Side-chain changes in an antibody against a Streptomyces LysM protein

The target is a LysM peptidoglycan-binding domain-containing protein from Streptomyces.

Target sequence: MTGHQADRPTDPQLARAPGSPSTRQLWVVVRGDSLQSIAARHSGRVADWRRIAELNGIDDPSGLRPGRTLLLPGPAEY

Starting antibody Fv, numbered sequentially along each chain: VH: QVQLVQSGAEVKKPGASVKVSCKGSGYNFTRRLIHWVRQAPGQRLEWIGEISGSRGSAYYNQKFKGRVTLTVDISASTAYMELSSLRSEDTAVYYCARLQLLSGSSPQRGVWGQGTLVTVSS VL: DVVMTQSPLSLPVTPGEPASISCRSSQSQLAYNGGSVINWYLQKPGQSPQLLIYGNSNRYSGVPDRFSGSGSGTDFTLKISRVEAEDVGVYYCMQGLHVPLTFGQGTKVEIK

Folding the sequences together gives this model.
């Protein structure tokens, strides 16, 4: 059953089966995304953008372009 | 030029601890993860864990949790791996590395240190 | 933990001939969006591993185009279209989607 993070159907890349806490996710960047907005939607905390940046080796968050694929940490990695 | 330079080889007795250093240069240390990986003779590579160069937070392979401690000294751009309660099975080359998993940043920086042989023998 | 199983473990090759190395995962490596986080490394004798392929099919900077990676789900392949003498060493696959990160047991490529 899709649940609480899936209550926002505008973000289909995060549509759910329940994931393992140790399993990462791939996110394809769309127009209007920032690391901060992705973090807020994925983990519920804007500050987690730094973990996403580190995992993906991103030095300049403002250079994030639509179509790029990011690796998002699993729930236990935050 | 991005480099990871590790401390020299160590010989230890069972029950002791070892601390391996990994100094980074040629990049912004505080914006990168440092991974630790080991390779016992004739065996596959084994991921130990990773640590944030800025936050000092570490994530461990559960196999090593409780025996391994990862730390960073930001001012020295150096990461450390300490492994305690050593056994002969811990004899291996220990690597620090920056792993490139996807095309996150334009500059590709998937570099490995030269390795540190740790030998555990009585 | 995800087990990565390589085949073959030893691969003698003649220079100029193709080579193919298989890596099978005990769990699906297919992410939600269809991508996979599979890396391939070459460890030459006496050296640290060096990255060849990341994210399943992307060549790392400076890696010749004779190396290619492909696959999906549980089955992945590294191909060398024409083996050269400098390609000898042990090749490892690695998966980065499931924590802990895990490596295959290695494939030793050598000139016969």

Every structure and every shift in binding described here is a computed prediction, not a measurement.

The first change, light-chain H98Q in CDR-L3, is predicted to be neutral for binding. The histidine rests against target T23 and hydrogen-bonds to it, while glutamine keeps only the packing. That hydrogen bond seems to be worth little, and the starting design remains the running best.

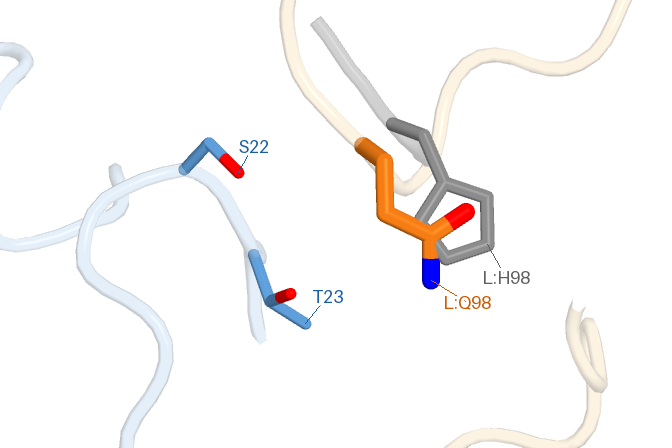
Light-chain H98Q beside target S22 and T23, with the old side chain in gray, the new one in orange and target residues in blue. Each close-up shows one of several predicted models, with close polar atoms joined by dashes; some don't hold up in repeat predictions, and the text doesn't count them.

Next is heavy-chain S52R in CDR-H2. Predicted affinity is maintained. Serine hydrogen-bonds to target E54, whereas arginine simply lies against it. Heavy-chain S54 also loses its bond to that glutamate, and heavy-chain E50 its salt bridge to target R51. New light-chain packing on target Q25 and L26 may compensate. The change is not kept.

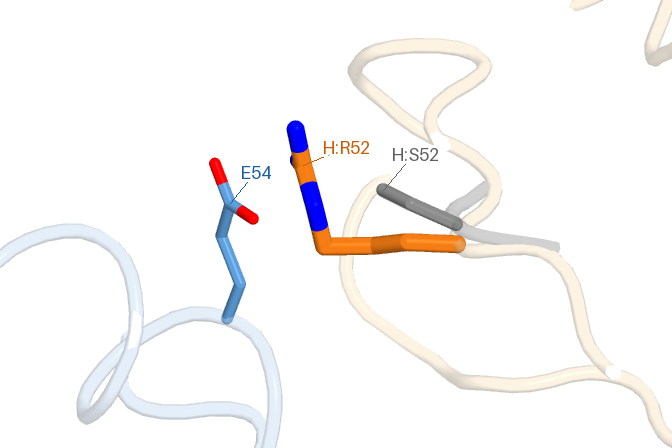
Heavy-chain S52R near target E54, with the old binder laid onto the new pose.

Heavy-chain L102G with light-chain V99L brings no real change from the running best in predicted binding. Glycine gives up the leucine's packing along target strand residues T69, L70 and L71, but neighboring heavy-chain S103 gains hydrogen bonds to T69. The light-chain leucine keeps valine's contacts with target S22 and R24 and also reaches E77. Gains and losses may cancel, and neither change is kept.

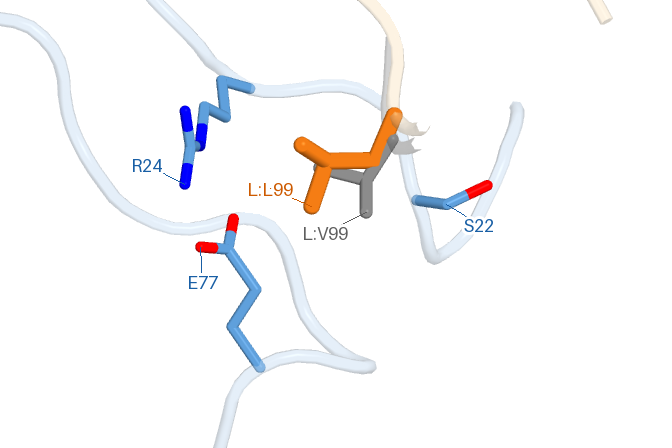
Light-chain V99L with target S22, R24 and E77.

In the light-chain L97P variant, predicted recognition of the target is poorer than in the running best. This CDR-L3 leucine lies against target R24, and their backbones share a hydrogen bond. The variant cannot be placed reliably, but proline lacks an amide hydrogen and restricts the backbone, so it plausibly disturbs that pairing.

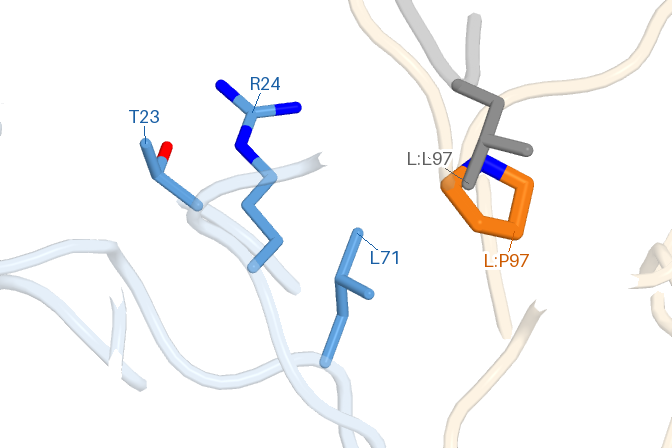
Light-chain L97P with target T23, R24 and L71.

With heavy-chain L33K and E50K in place, predicted binding is far weaker than for the running best. The leucine covers target helix residues E54 and L55, and the glutamate forms salt bridges with target R24 and R51. No dependable structure emerges for the variant. Lysine facing two arginines is a likely cost, as is a charge replacing a nonpolar contact, but the two cannot be separated.

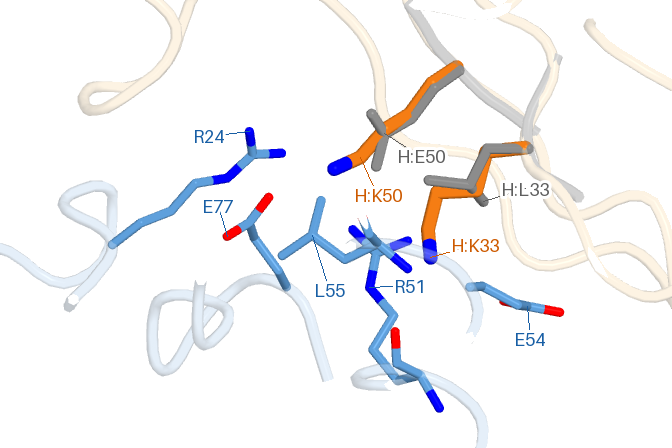
Heavy-chain L33K and E50K laid onto the earlier pose, with target R24, R51, E54, L55 and E77.

Light-chain L97H has a neutral effect on computed binding. Histidine retains the backbone pairing with target R24 and replaces leucine's packing with another hydrogen bond to that backbone. Set beside the proline result, this suggests that the main chain matters more here than the side chain. Leucine stays.

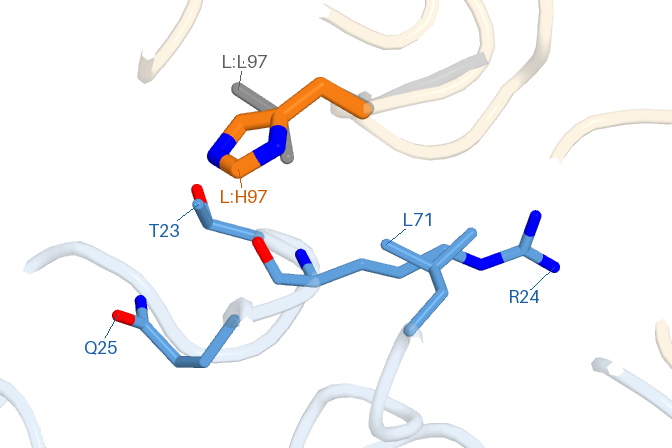
Light-chain L97H among target T23, R24, Q25 and L71.

The next variant combines heavy-chain E50R and G104K. Predicted affinity worsens sharply. The glycine only grazes target N56, G57 and R68, and the variant's own contacts are uncertain. The lysine may contribute, but both variants that reverse the charge at heavy-chain position 50 fare very badly, which suggests that target R24 and R51 need an acidic partner.

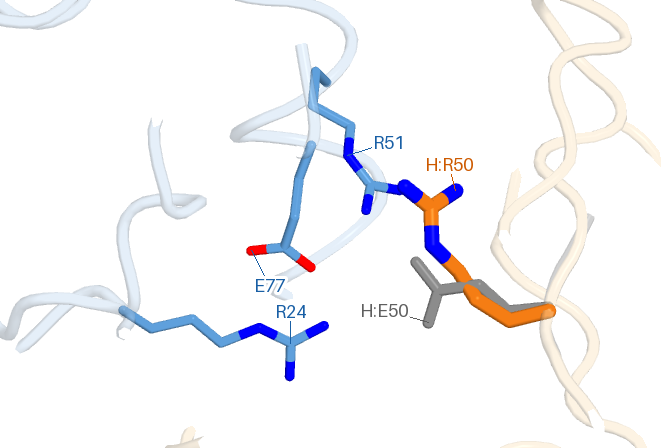
Heavy-chain E50R laid onto the earlier pose, with target R24, R51 and E77.

Heavy-chain R32H, in CDR-H1, is an improvement on the running best in predicted binding. Arginine forms a salt bridge with target D59 and a hydrogen bond to the backbone of G57. Histidine gives up both, but still lies against G57 and hydrogen-bonds to D59. The contacts alone do not explain the gain, though a compact polar ring may fit this target loop more easily. This variant becomes the running best.

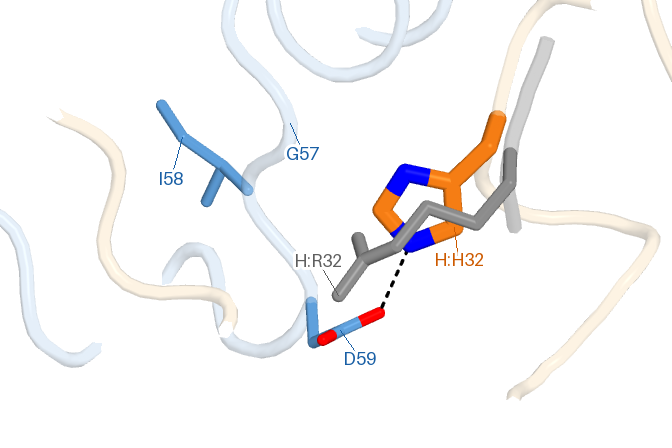
Heavy-chain R32H beside target G57, I58 and D59.

In the variant with heavy-chain R31L and S52Y, modelled recognition is poorer than in the running best. Leucine settles against target D59, which arginine only brushes in the running best. Tyrosine exchanges serine's hydrogen bond to target E54 for packing on R51 and E54. Although the CDR-H2 backbone gains bonds to E54, target R51 loses its contacts with heavy-chain L33 and E50. Crowding by the ring is possible, but either change could be responsible.

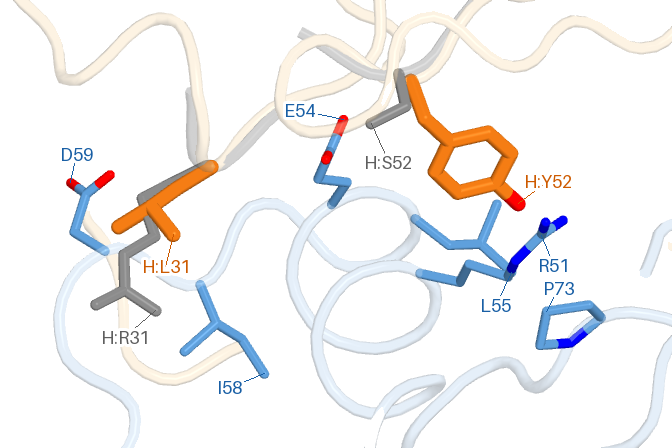
Heavy-chain R31L and S52Y with target R51, E54, L55, I58, D59 and P73, the old binder laid onto the new pose.

With light-chain L101M in place, predicted binding is about the same as for the running best. Leucine hardly reaches target R24, while the longer methionine packs against it. Nearby, light-chain V99 loses its packing on target S22, perhaps offsetting the gain. The running best is unchanged.

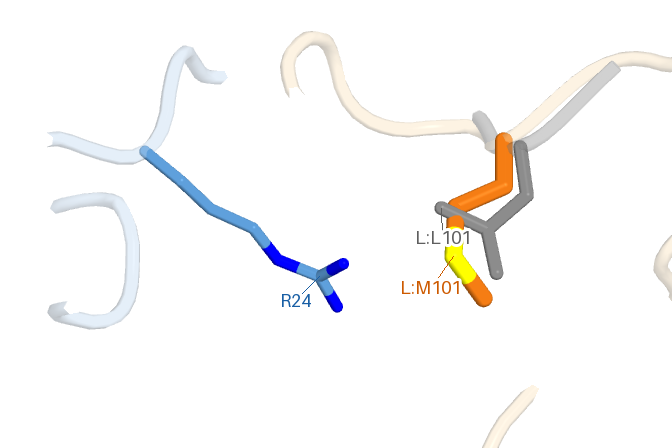
Light-chain L101M beside target R24.

Heavy-chain S54K together with light-chain G96Q is strongly unfavorable for predicted binding. Serine's hydrogen bond to target E54 disappears, and lysine finds no lasting partner despite its complementary charge. Glutamine preserves glycine's backbone bond to target R24. The antibody shifts, losing heavy-chain packing on target R51, A76 and L71. Both changes put long side chains where small ones sit, and either might displace it.

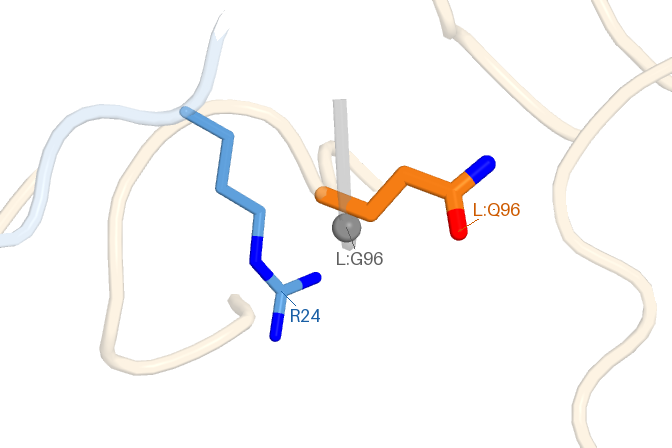
Light-chain G96Q beside target R24.

Now come heavy-chain S103P and light-chain A31L. Predicted affinity improves. Proline, in CDR-H3, loses serine's backbone bond to target R68, while leucine, in CDR-L1, offers target L26 a larger nonpolar surface than alanine does. The antibody repositions, so that light-chain Y32 meets target L26 and bonds to the backbone of V28, and heavy-chain S57 bonds to target R51. Better coverage of the hydrophobic strand or a stiffer loop could explain the gain. Both changes are carried forward.

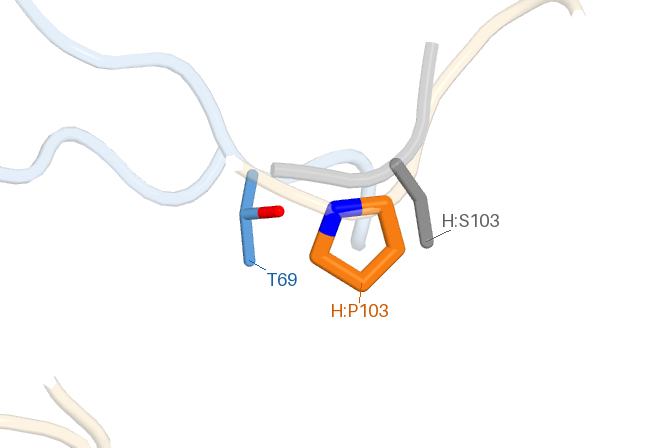
Heavy-chain S103P near target T69, with the old binder laid onto the new pose.

Heavy-chain S52R with light-chain N33T is a large regression from the running best in predicted binding. Arginine replaces serine's hydrogen bond to target E54 with a salt bridge, and threonine touches target L26 as asparagine does. However, the newly acquired hydrogen bonds to target R51 and V28 vanish, as does the packing of heavy-chain L33 on R51. Since S52R alone is neutral in the starting design, the cost may come from threonine, from the combination or from the altered pose.

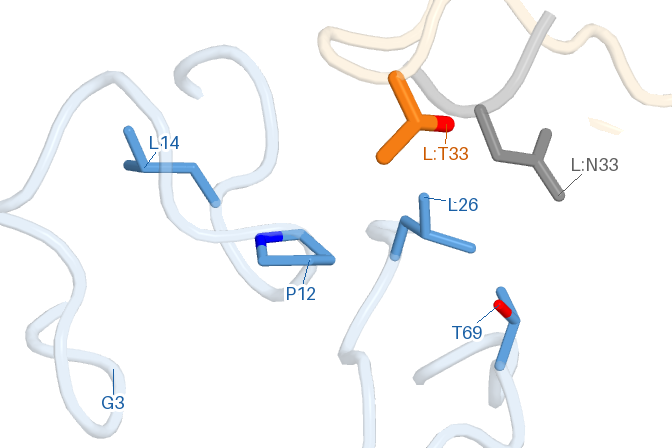
Light-chain N33T with target G3, P12, L14, L26 and T69.

In the variant with heavy-chain R31H and light-chain L101K, predicted recognition is far poorer than in the running best. There, the arginine rests on target D59 and the leucine sits at the edge of target R24. The new complex is too uncertain to read. Lysine could be repelled by R24 where uncharged methionine is tolerated, although losing the heavy-chain arginine may also matter.

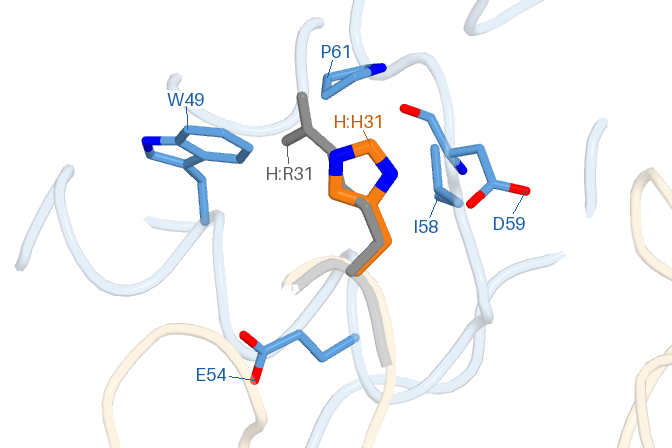
Heavy-chain R31H laid onto the earlier pose, with target W49, E54, I58, D59 and P61.

With heavy-chain R31S and light-chain V99E in place, binding is expected to be much weaker than for the running best. Serine largely gives up arginine's contact with target D59. Glutamate keeps the backbone bond to target S22, but loses valine's packing on R24 and E77 and brings a negative charge close to E77. Repulsion is a reasonable suspect, yet every variant replacing heavy-chain R31 also does worse, so the cause remains open.

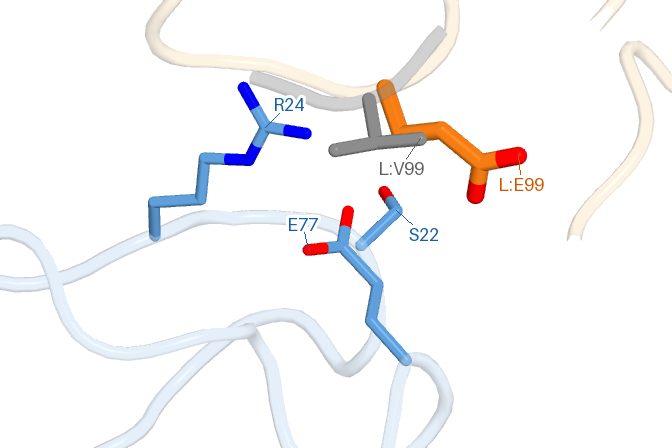
Light-chain V99E with target S22, R24 and E77.

Heavy-chain R109S paired with light-chain L101M is favorable for predicted binding. The arginine has no stable target contact and serine only skims target G57, while methionine again packs against target R24. In CDR-H3, heavy-chain G104, S105 and S106 gain hydrogen bonds to target R68, N56 and G57, respectively. Because L101M alone is neutral in an earlier design, R109S may be helping this loop settle, though it is never tested alone. Both changes enter the running best.

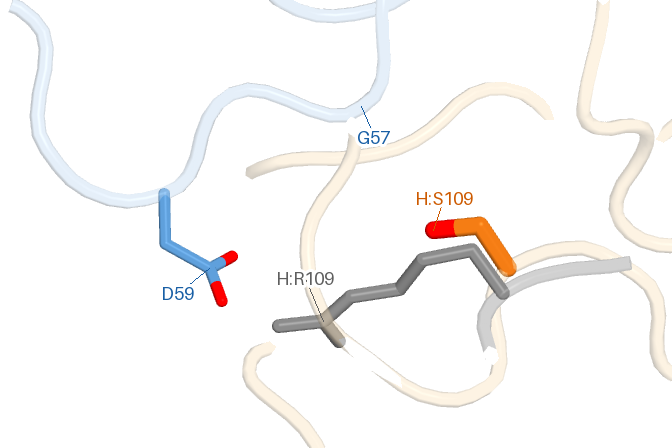
Heavy-chain R109S near target G57 and D59.

The next change is light-chain G34Y in CDR-L1. Predicted affinity worsens. Glycine makes no consistent contact, and tyrosine reaches target V28. At the same time, light-chain Y32 loses its packing on target L26 and V28 and its bond to the V28 backbone. The new ring appears to displace a better-placed neighbor, and glycine stays.

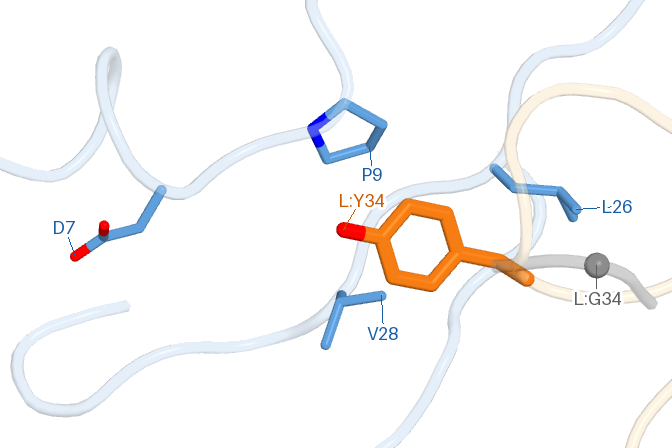
Light-chain G34Y with target D7, P9, L26 and V28, the old binder laid onto the new pose.

The best design overall carries heavy-chain R32H, S103P and R109S with light-chain A31L and L101M. Its interface is modelled with confidence, and its predicted binding is far better than that of the starting design.

Final sequence: VH: QVQLVQSGAEVKKPGASVKVSCKGSGYNFTRHLIHWVRQAPGQRLEWIGEISGSRGSAYYNQKFKGRVTLTVDISASTAYMELSSLRSEDTAVYYCARLQLLPGSSPQSGVWGQGTLVTVSS VL: DVVMTQSPLSLPVTPGEPASISCRSSQSQLLYNGGSVINWYLQKPGQSPQLLIYGNSNRYSGVPDRFSGSGSGTDFTLKISRVEAEDVGVYYCMQGLHVPMTFGQGTKVEIK

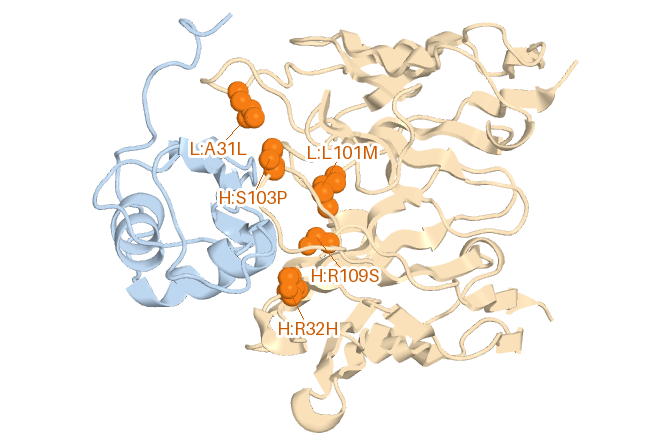
The final complex, with the target in pale blue, the antibody in pale orange and side chains that differ from the start as orange spheres.

On the heavy chain, the predictions favor an acid at position 50 facing target R24 and R51, a nonpolar L33 against the target helix, and small hydrogen-bonding residues at 52 and 54 beside target E54. Histidine is preferred to arginine at heavy-chain 32, next to target G57 and D59. CDR-H3 does best with P103 and S109, hydrogen-bonding to the target's N56 to D59 loop while its leucines cover target T69 to L71, although heavy-chain L102 appears replaceable.

On the light chain, they favor L31 and Y32 over the hydrophobic target strand at L26 and V28, backbone bonds from positions 96, 97 and 99 to target R24 and S22, and uncharged, nonpolar side chains at 99 and 101. They argue against proline at light-chain 97 and tyrosine at light-chain 34. With less certainty, because the evidence comes from paired changes, they also disfavor positive charge at heavy-chain 33 or 50 or light-chain 101, an acid at light-chain 99, long side chains at heavy-chain 54 or light-chain 96, and the loss of heavy-chain R31.